# Mutations in a minibinder against formiminotetrahydrofolate cyclodeaminase

The target was formiminotetrahydrofolate cyclodeaminase from the Rhizobium/Agrobacterium group.

Target sequence: MDLQDIDLKTMLAQIGRASPSISGSTAALVAGQLGIAMARMAFEVSHKRGSDTELVTERLDFLLAQIKKATEDDRVASMALIEAYHQNSSAADRKSVLIDATRAPLAAAHLLVELLELLDGDASKVASDVASDFDGGVELISAAFAAVMMAVESNLRDDDAQLIRARTQSSQSSLSVRAERTIQRLRQDRSK

Starting binder sequence: NGTRFSWAEIYSALEDAFLRADEDEAFDAVRERKEELLEQAGDDPEQRALIRETFEEFMELNQ

Predicted complex (target, then binder):
């Protein structure tokens, strides 16, 4: 069953337990999607007020579709990793699972940064009466990025992930720099 | 009529090829994945340019 097909009550029960069926990184990405919806609301209301937001909304919907897919990929990969640890799989068997569990959240992180940069580029189009919905959306997306990167770092502490860590270091550094810069700009603009 | 990719999707596809390949083959795998993406994008000049630009950035960051 896809995440889009379960209700909130069921999702919370599947996360909030000692043996979850939805991992923390996947839960964080769902929270990020709620943040995207809030930003989308702000652009839609702004459009009704006469702001030229149709193009940014189309670009946002394009990225959201990709983020939904990346969230499902993360759910599959993170649950496979949890299962591999429960079974005490050998290092050889865990290698492919560790790659998947690193690639999936990194793919989501790339999409979240691209989305934040889109929001930064079009933040001036947001009408003042929905600025708080836009700003709240940015905070949820930012929190999703941070949580996803924490999950990547946690998975890469496995002694058998040394090569994966080396091959993703530039991506992690680049994403962190871009995210910090963009989020700081968005937060500074909200005080204006 | 080809597949339309975001920058993030292109970069992630290149990174996936990089992560799965053996040490000696990693950059060749990335080059092969770039060609697969170009084939999927078809004749769209903006998409093809985006794929090539993203590939150059990946190589610069990881060499």
């Amino acid at each position: 069953m896809d995440l889009q097909d379960i209700d909130l009550k069921t999702m919370l029960a599947q996360i909030g337990r000692a043996s979850p069926s939805i991992s923390g990184s996947t839960a964080a990405l769902v929270a990020g999607q709620l943040g995207i919806a809030m930003a989308r609301m702000a652009f839609e209301v702004s459009h009704k007020r006469g702001s030229d937001t149709e193009l940014v909304t189309e670009r946002l919907d394009f990225l959201l579709a990709q983020i939904k897919k990346a969230t499902e990929d993360d759910r599959v990969a993170s649950m496979a990793l949890i299962e591999a640890y429960h079974q005490n799989s050998s290092a050889a068997d865990r290698k492919s699972v560790l790659i998947d569990a690193t690639r999936a959240p990194l793919a989501a992180a790339h999409l979240l940064v691209e989305l934040l940069e889109l929001l930064d580029g079009d933040a001036s189009k947001v009408a003042s009466d929905v600025a708080s919905d836009f700003d709240g959306g940015v905070e949820l997306i930012s929190a999703a990025f941070a949580a996803v990167m924490m999950a990547v770092e946690s998975n890469l502490r496995d002694d058998d992930a040394q090569l994966i860590r080396a091959r993703t270091q530039s991506s992690q550094s680049s994403l962190s720099v871009r995210a910090e810069r963009t989020i700081q700009r968005l937060r500074q603009d909200r005080s204006k | 009529n080809g597949t339309r990719f975001s920058w993030a999707e292109i970069y992630s596809a290149l990174e996936d090829a990089f992560l799965r390949a053996d040490e000696d083959e990693a950059f060749d795998a990335v080059r092969e994945r770039k060609e697969e993406l170009l084939e999927q994008a078809g004749d769209d000049p903006e998409q093809r340019a985006l794929i090539r630009e993203t590939f150059e950035e990946f190589m610069e960051l990881n060499q």

All structures and effects on binding described here were computed predictions, not measurements.

## The N-terminal loop and helix 1

In round 1, the binder variant F5N was compared with the starting design, and its predicted binding was judged worse. Binder F5, in the N-terminal loop, had only grazed target F62, and asparagine made no stable contact with the target. Binder L19 gained packing against target R167, but this did not compensate. So light a contact hardly explained the loss, and the phenyl ring may also have supported the loop. The starting sequence remained the working design.

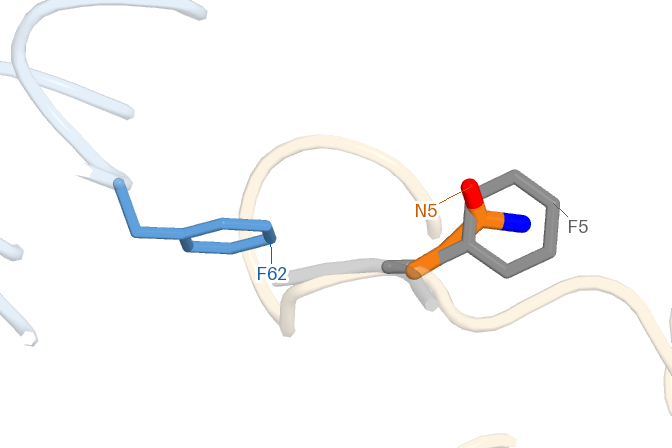
Binder mutation F5N beside target F62, with the old side chain in gray, the new one in orange and target residues in blue. Throughout, dashed lines are the polar contacts of just the one model drawn; the text goes by what most predictions agree on, which may be fewer bonds.

In round 2, with E15V, predicted binding fell sharply. Binder E15, on helix 1, had formed a hydrogen bond to target S171. Valine, which is short and nonpolar, could not do so and packed against target R103 instead. The whole binder shifted: its W7 left target R178 for L111 and Q66, its A8 lost target H110, and its S6 lost a hydrogen bond to target Q66. The glutamate probably helped fix the position of the helix, and it was retained.

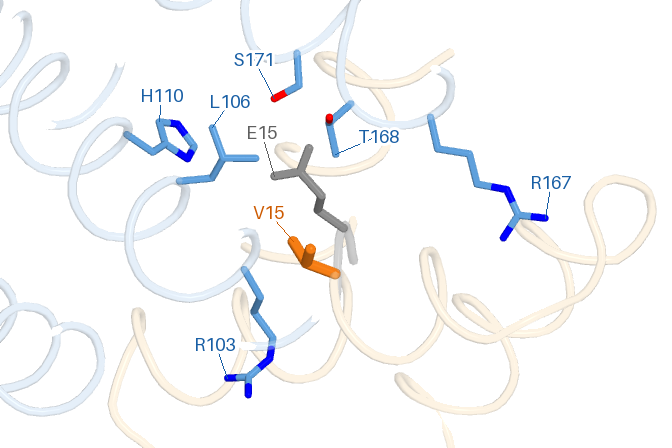
Binder mutation E15V with target R103, L106, H110, R167, T168 and S171.

Round 3 modeled Y11S+D16T, which appeared to leave binding about the same. Both positions lay on binder helix 1. Serine still packed against target H110, as tyrosine had, while threonine kept the packing against target R103 but lost the aspartate's salt bridge to it. Binder S6 switched its hydrogen bond from target Q66 to E114. The salt bridge seemed dispensable in this combination, although opposing effects of the two mutations could have cancelled. Neither was carried forward.

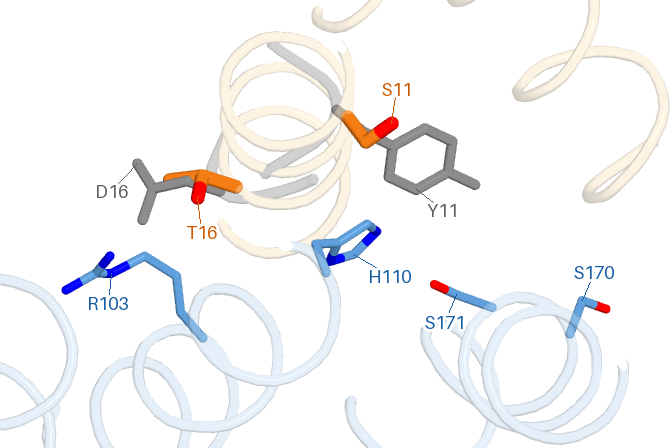
Binder mutations Y11S+D16T with target R103, H110, S170 and S171.

Round 4 assessed E9Q against the target and gave a gain in predicted affinity. Binder E9, on helix 1, had both packed against and hydrogen-bonded to target Q66, whereas glutamine kept only the packing. Elsewhere, binder W7 gained packing against target E114, and binder L19 lost it against target R103. These contacts offered no clear explanation. Because glutamine preserves the size of glutamate, the benefit may have come from removing a negative charge beside a neutral partner. E9Q entered the working design.

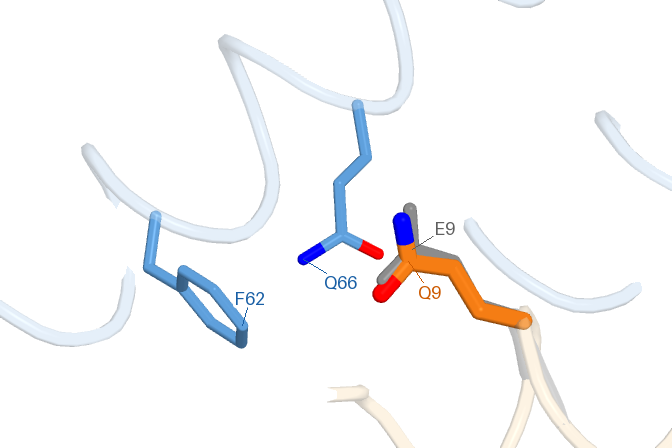
Binder mutation E9Q with target F62 and Q66.

## Contacts along target H110 to R178

In round 5, W7R+L61I was evaluated, and its predicted effect on binding was favorable. Binder W7, near the start of helix 1, had packed against target H110, E114 and R178, with a backbone hydrogen bond to E114. Arginine made only marginal contact with E114 in this model. On binder helix 3, L61 had brushed target S170 and S174, and isoleucine packed more firmly against S170.

Hydrogen bonds also appeared from binder Q9 to target Q66, binder Y11 to target S171 and binder E15 to target H110. Helix 1 may therefore have settled into a better polar fit, but this round could not apportion the gain between the two mutations. Both were carried forward.

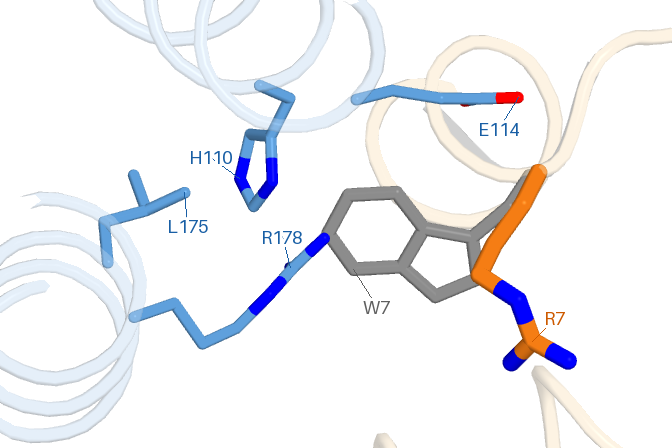
Binder mutation W7R with target H110, E114, L175 and R178.

In round 6, F18L was compared with the working design, and its predicted binding was judged equivalent. On binder helix 1, leucine reproduced both the packing against target R167 and the backbone hydrogen bond to it. An aromatic ring was apparently unnecessary, since an aliphatic side chain can also lie against the hydrocarbon portion of an arginine. F18 was kept.

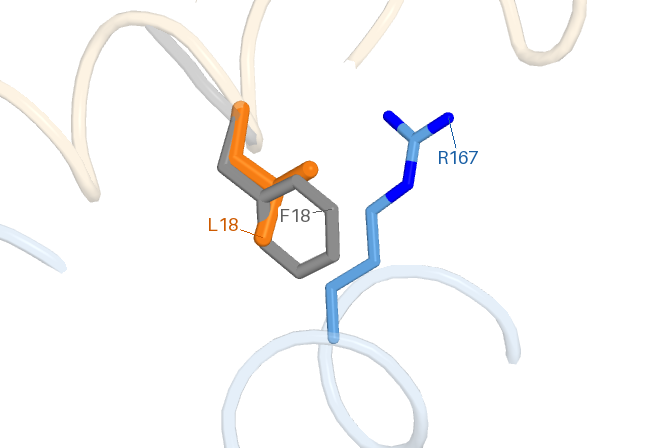
Binder mutation F18L beside target R167.

With Y11W in round 7, predicted binding stayed essentially level. Binder Y11 had packed against target H110 and S171 and hydrogen-bonded to S171. Tryptophan packed against H110 and hydrogen-bonded to both residues. Binder I61 gained a backbone hydrogen bond to target S170, while binder E15 lost its bond to target H110. The indole seemed to exchange one set of polar contacts for another of similar value, and it was not adopted.

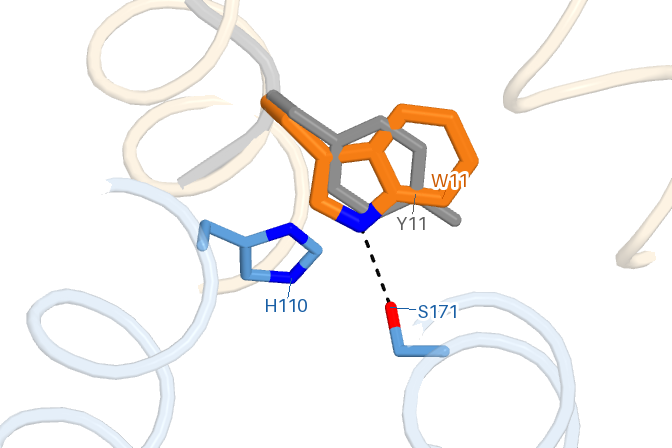
Binder mutation Y11W with target H110 and S171.

## The binder loops and target R167 and F62

Round 8 modeled A21Q, which appeared to have no appreciable effect on binding. Binder residue 21, in the loop after helix 1, hydrogen-bonded to target R167 through its backbone both before and after the mutation. Such a bond does not require a particular side chain, and the longer glutamine found no additional partner. The working design retained alanine.

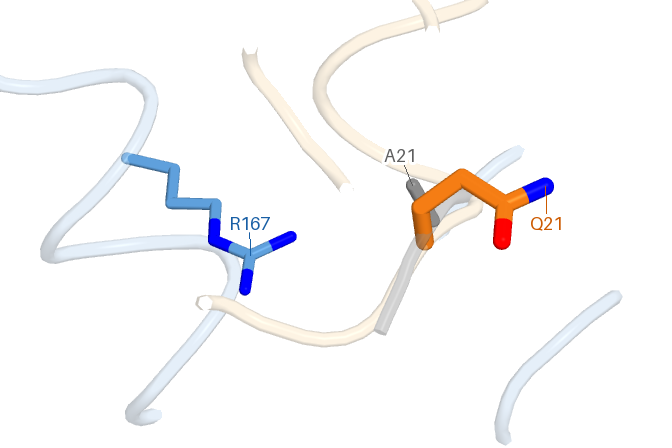
Binder mutation A21Q beside target R167.

Round 9 assessed F5V and gave a loss in predicted affinity. Valine kept the faint contact that binder F5 had made with target F62, and farther along the interface binder E15 lost its hydrogen bond to target H110. The local contacts did not account for the result. With both a polar and a small hydrophobic replacement disfavored, the size or shape of phenylalanine probably mattered to this loop, and F5 stayed.

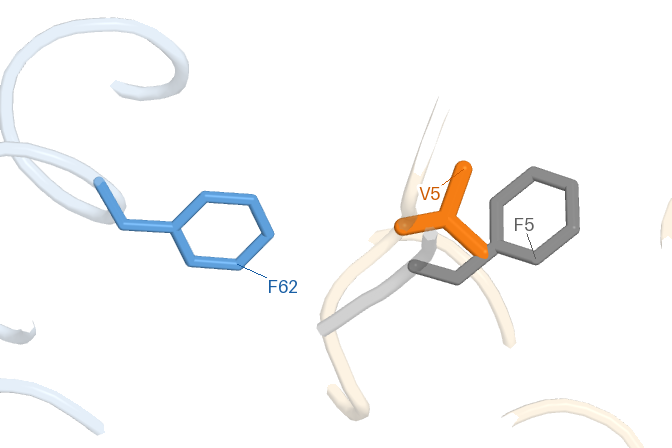
Binder mutation F5V beside target F62.

In round 10, E23Y was evaluated, and the prediction for binding was unfavorable. In the loop before binder helix 2, glutamate and tyrosine each lay at the very edge of contact with target R167. Binder Y11, however, lost both its packing and its hydrogen bond with target S171. The mutation may have removed a useful longer-range attraction to the arginine or disturbed the seating of helix 1. It was discarded.

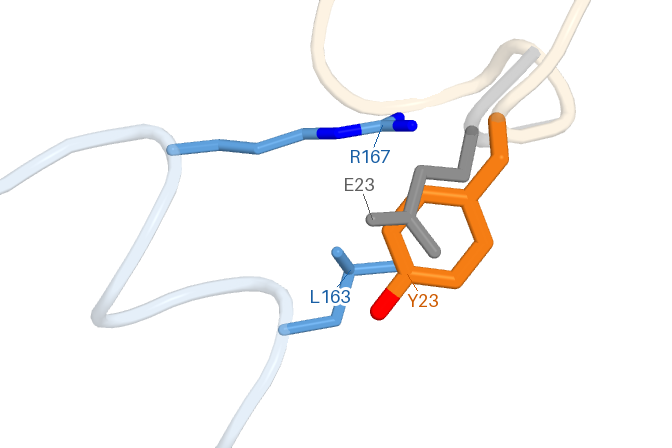
Binder mutation E23Y with target L163 and R167.

## Helices 2 and 3 against target R167 to S171

In round 11, N62L was compared with the working design, and its predicted binding was judged far worse. Binder N62, on helix 3, had hydrogen-bonded to target S170 in the starting design, but by this stage it only skirted target R167, S170 and S171. Leucine made no lasting contact, and binder Y11 again lost its hydrogen bond to target S171. The loss was larger than these contacts suggested. A plausible reading was that this hydroxyl-rich patch suited a small amide better than a hydrophobic group, and N62 was retained.

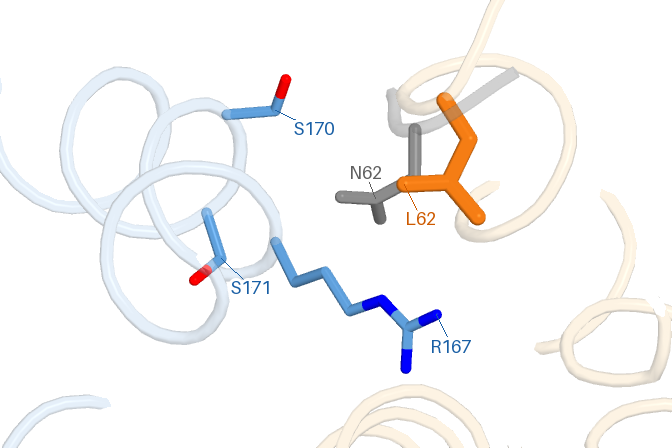
Binder mutation N62L with target R167, S170 and S171.

With A26E in round 12, predicted binding went up. Binder A26, on helix 2, had scarcely reached target R167. The longer, negatively charged glutamate packed against that arginine and formed a salt bridge with it. Binder L19 also gained a backbone hydrogen bond to target R167, although binder E15 lost its bond to target H110. The gain probably came from giving a charged partner to an arginine already held by the binder's backbone. A26E joined the working design.

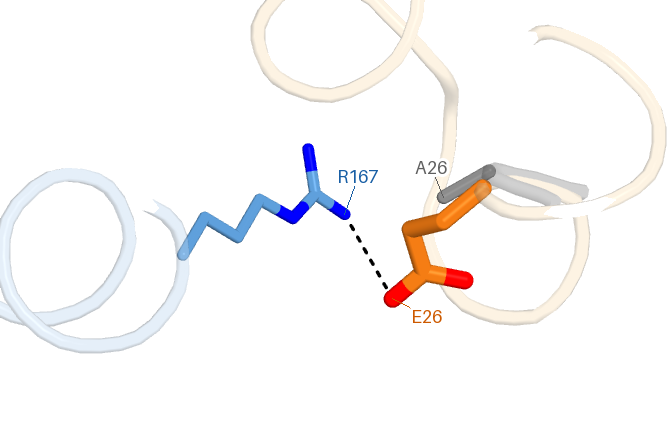
Binder mutation A26E beside target R167.

Round 13 modeled E26W+N62D, which appeared to impair binding. Tryptophan at binder position 26 gave up the salt bridge and packing with target R167 and made no persistent contact in return. Binder N62 had by now formed a hydrogen bond to target S171, whereas aspartate only grazed target S170. Binder R7 also lost its interactions with target E114 and E117. Either mutation could have caused the decline, as each removed a polar contact, and neither was kept.

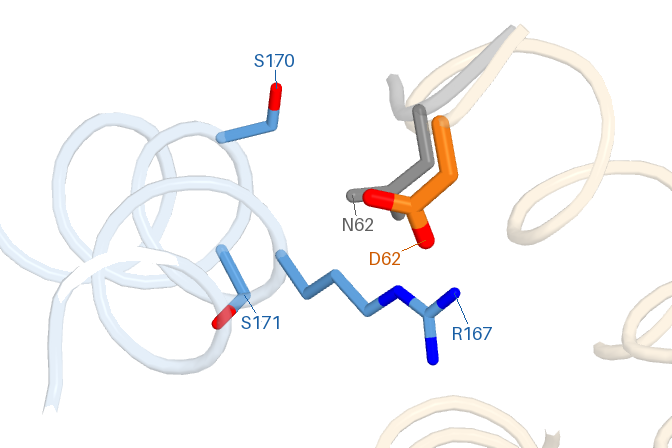
Binder mutation N62D with target R167, S170 and S171.

## Helix 1 against target A107 to E117

Round 14 assessed the reversion R7W and gave a drop in predicted affinity. In the working design, binder R7 formed a salt bridge with target E117 and a backbone hydrogen bond to target E114, despite lying near the like charge of target R178. Tryptophan kept the backbone bond and restored packing against target H110, E114 and R178, but lost the salt bridge. Binder E57 gained a salt bridge with target R178, while binder R4 and S6 lost their respective contacts with target F62 and Q66.

This single mutation indicated that arginine was preferred in its own right, at least in this background, perhaps because its charge suited the nearby target glutamates. R7 remained in place.

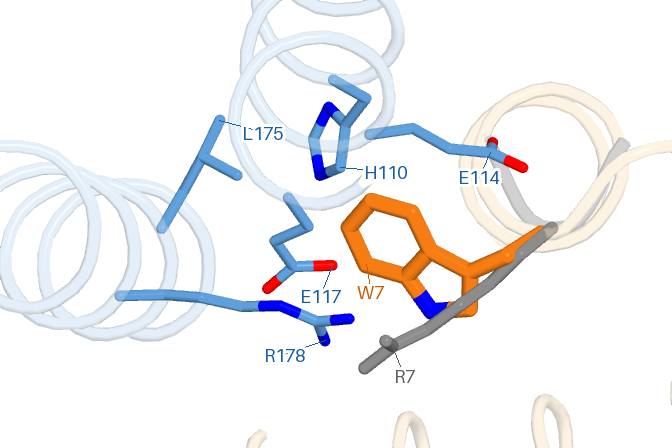
Binder mutation R7W with target H110, E114, E117, L175 and R178.

In round 15, S12I was evaluated, and its predicted effect on binding was unfavorable. Binder S12, on helix 1, had packed against target A107 alone, and isoleucine extended that packing to target H110 and L111. Despite this and a few contacts gained elsewhere, binder R7 lost its bonds to target E114 and E117, and binder Q9 lost its hydrogen bond to target Q66. The branched side chain may have been too bulky for the close approach of the helices, displacing polar contacts nearby. Serine was retained.

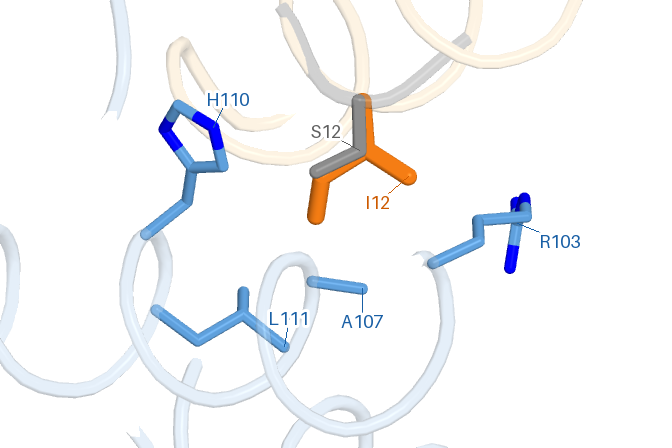
Binder mutation S12I with target R103, A107, H110 and L111.

## Interface requirements

The best design was the one reached in round 12, carrying W7R+E9Q+A26E+L61I. It was predicted to bind far better than the starting design, and its interface was modeled with confidence.

Final binder sequence: NGTRFSRAQIYSALEDAFLRADEDEEFDAVRERKEELLEQAGDDPEQRALIRETFEEFMEINQ

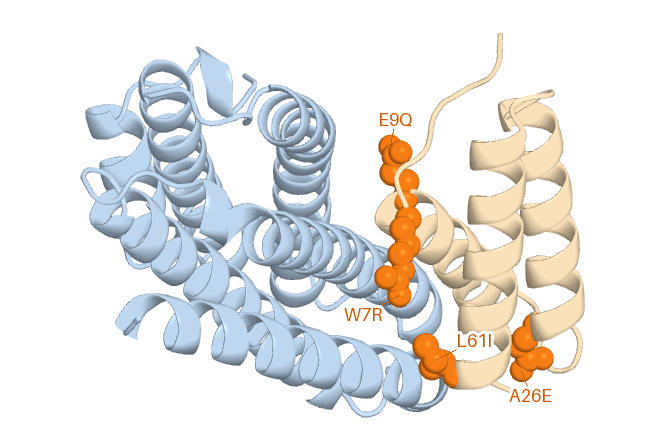
The whole final complex, with the target in pale blue, the binder in pale orange and the side chains that differ from the start as orange spheres.

Binder helix 1 carried most of the modeled interface. Along it, the predictions favored arginine at position 7 near target E114 and E117, neutral glutamine at 9 against target Q66, a small residue at 12 opposite target A107, and glutamate at 15 bonded to target S171. Binder A8 packed against target H110 and L111, L19 against target R103, I164 and T168, and R20 paired with target D100, although these positions were never varied.

Target R167 was a hub, held by the backbone of binder residues 18, 19 and 21, and the predictions favored glutamate at binder position 26 to pair with it. They also favored keeping binder F5, E23 and N62, whose value exceeded what their few contacts implied. Binder I61 packed against target S170 and S174, but its contribution was never isolated. Positions 11, 18 and 21 tolerated the substitutions tried.

The predictions argued against shrinking binder F5, adding bulk at position 12, or replacing the polar residues at 7, 15, 23 and 62 with hydrophobic or aromatic ones. Overall, they favored matched charges and well-placed hydrogen bonds over additional hydrophobic packing.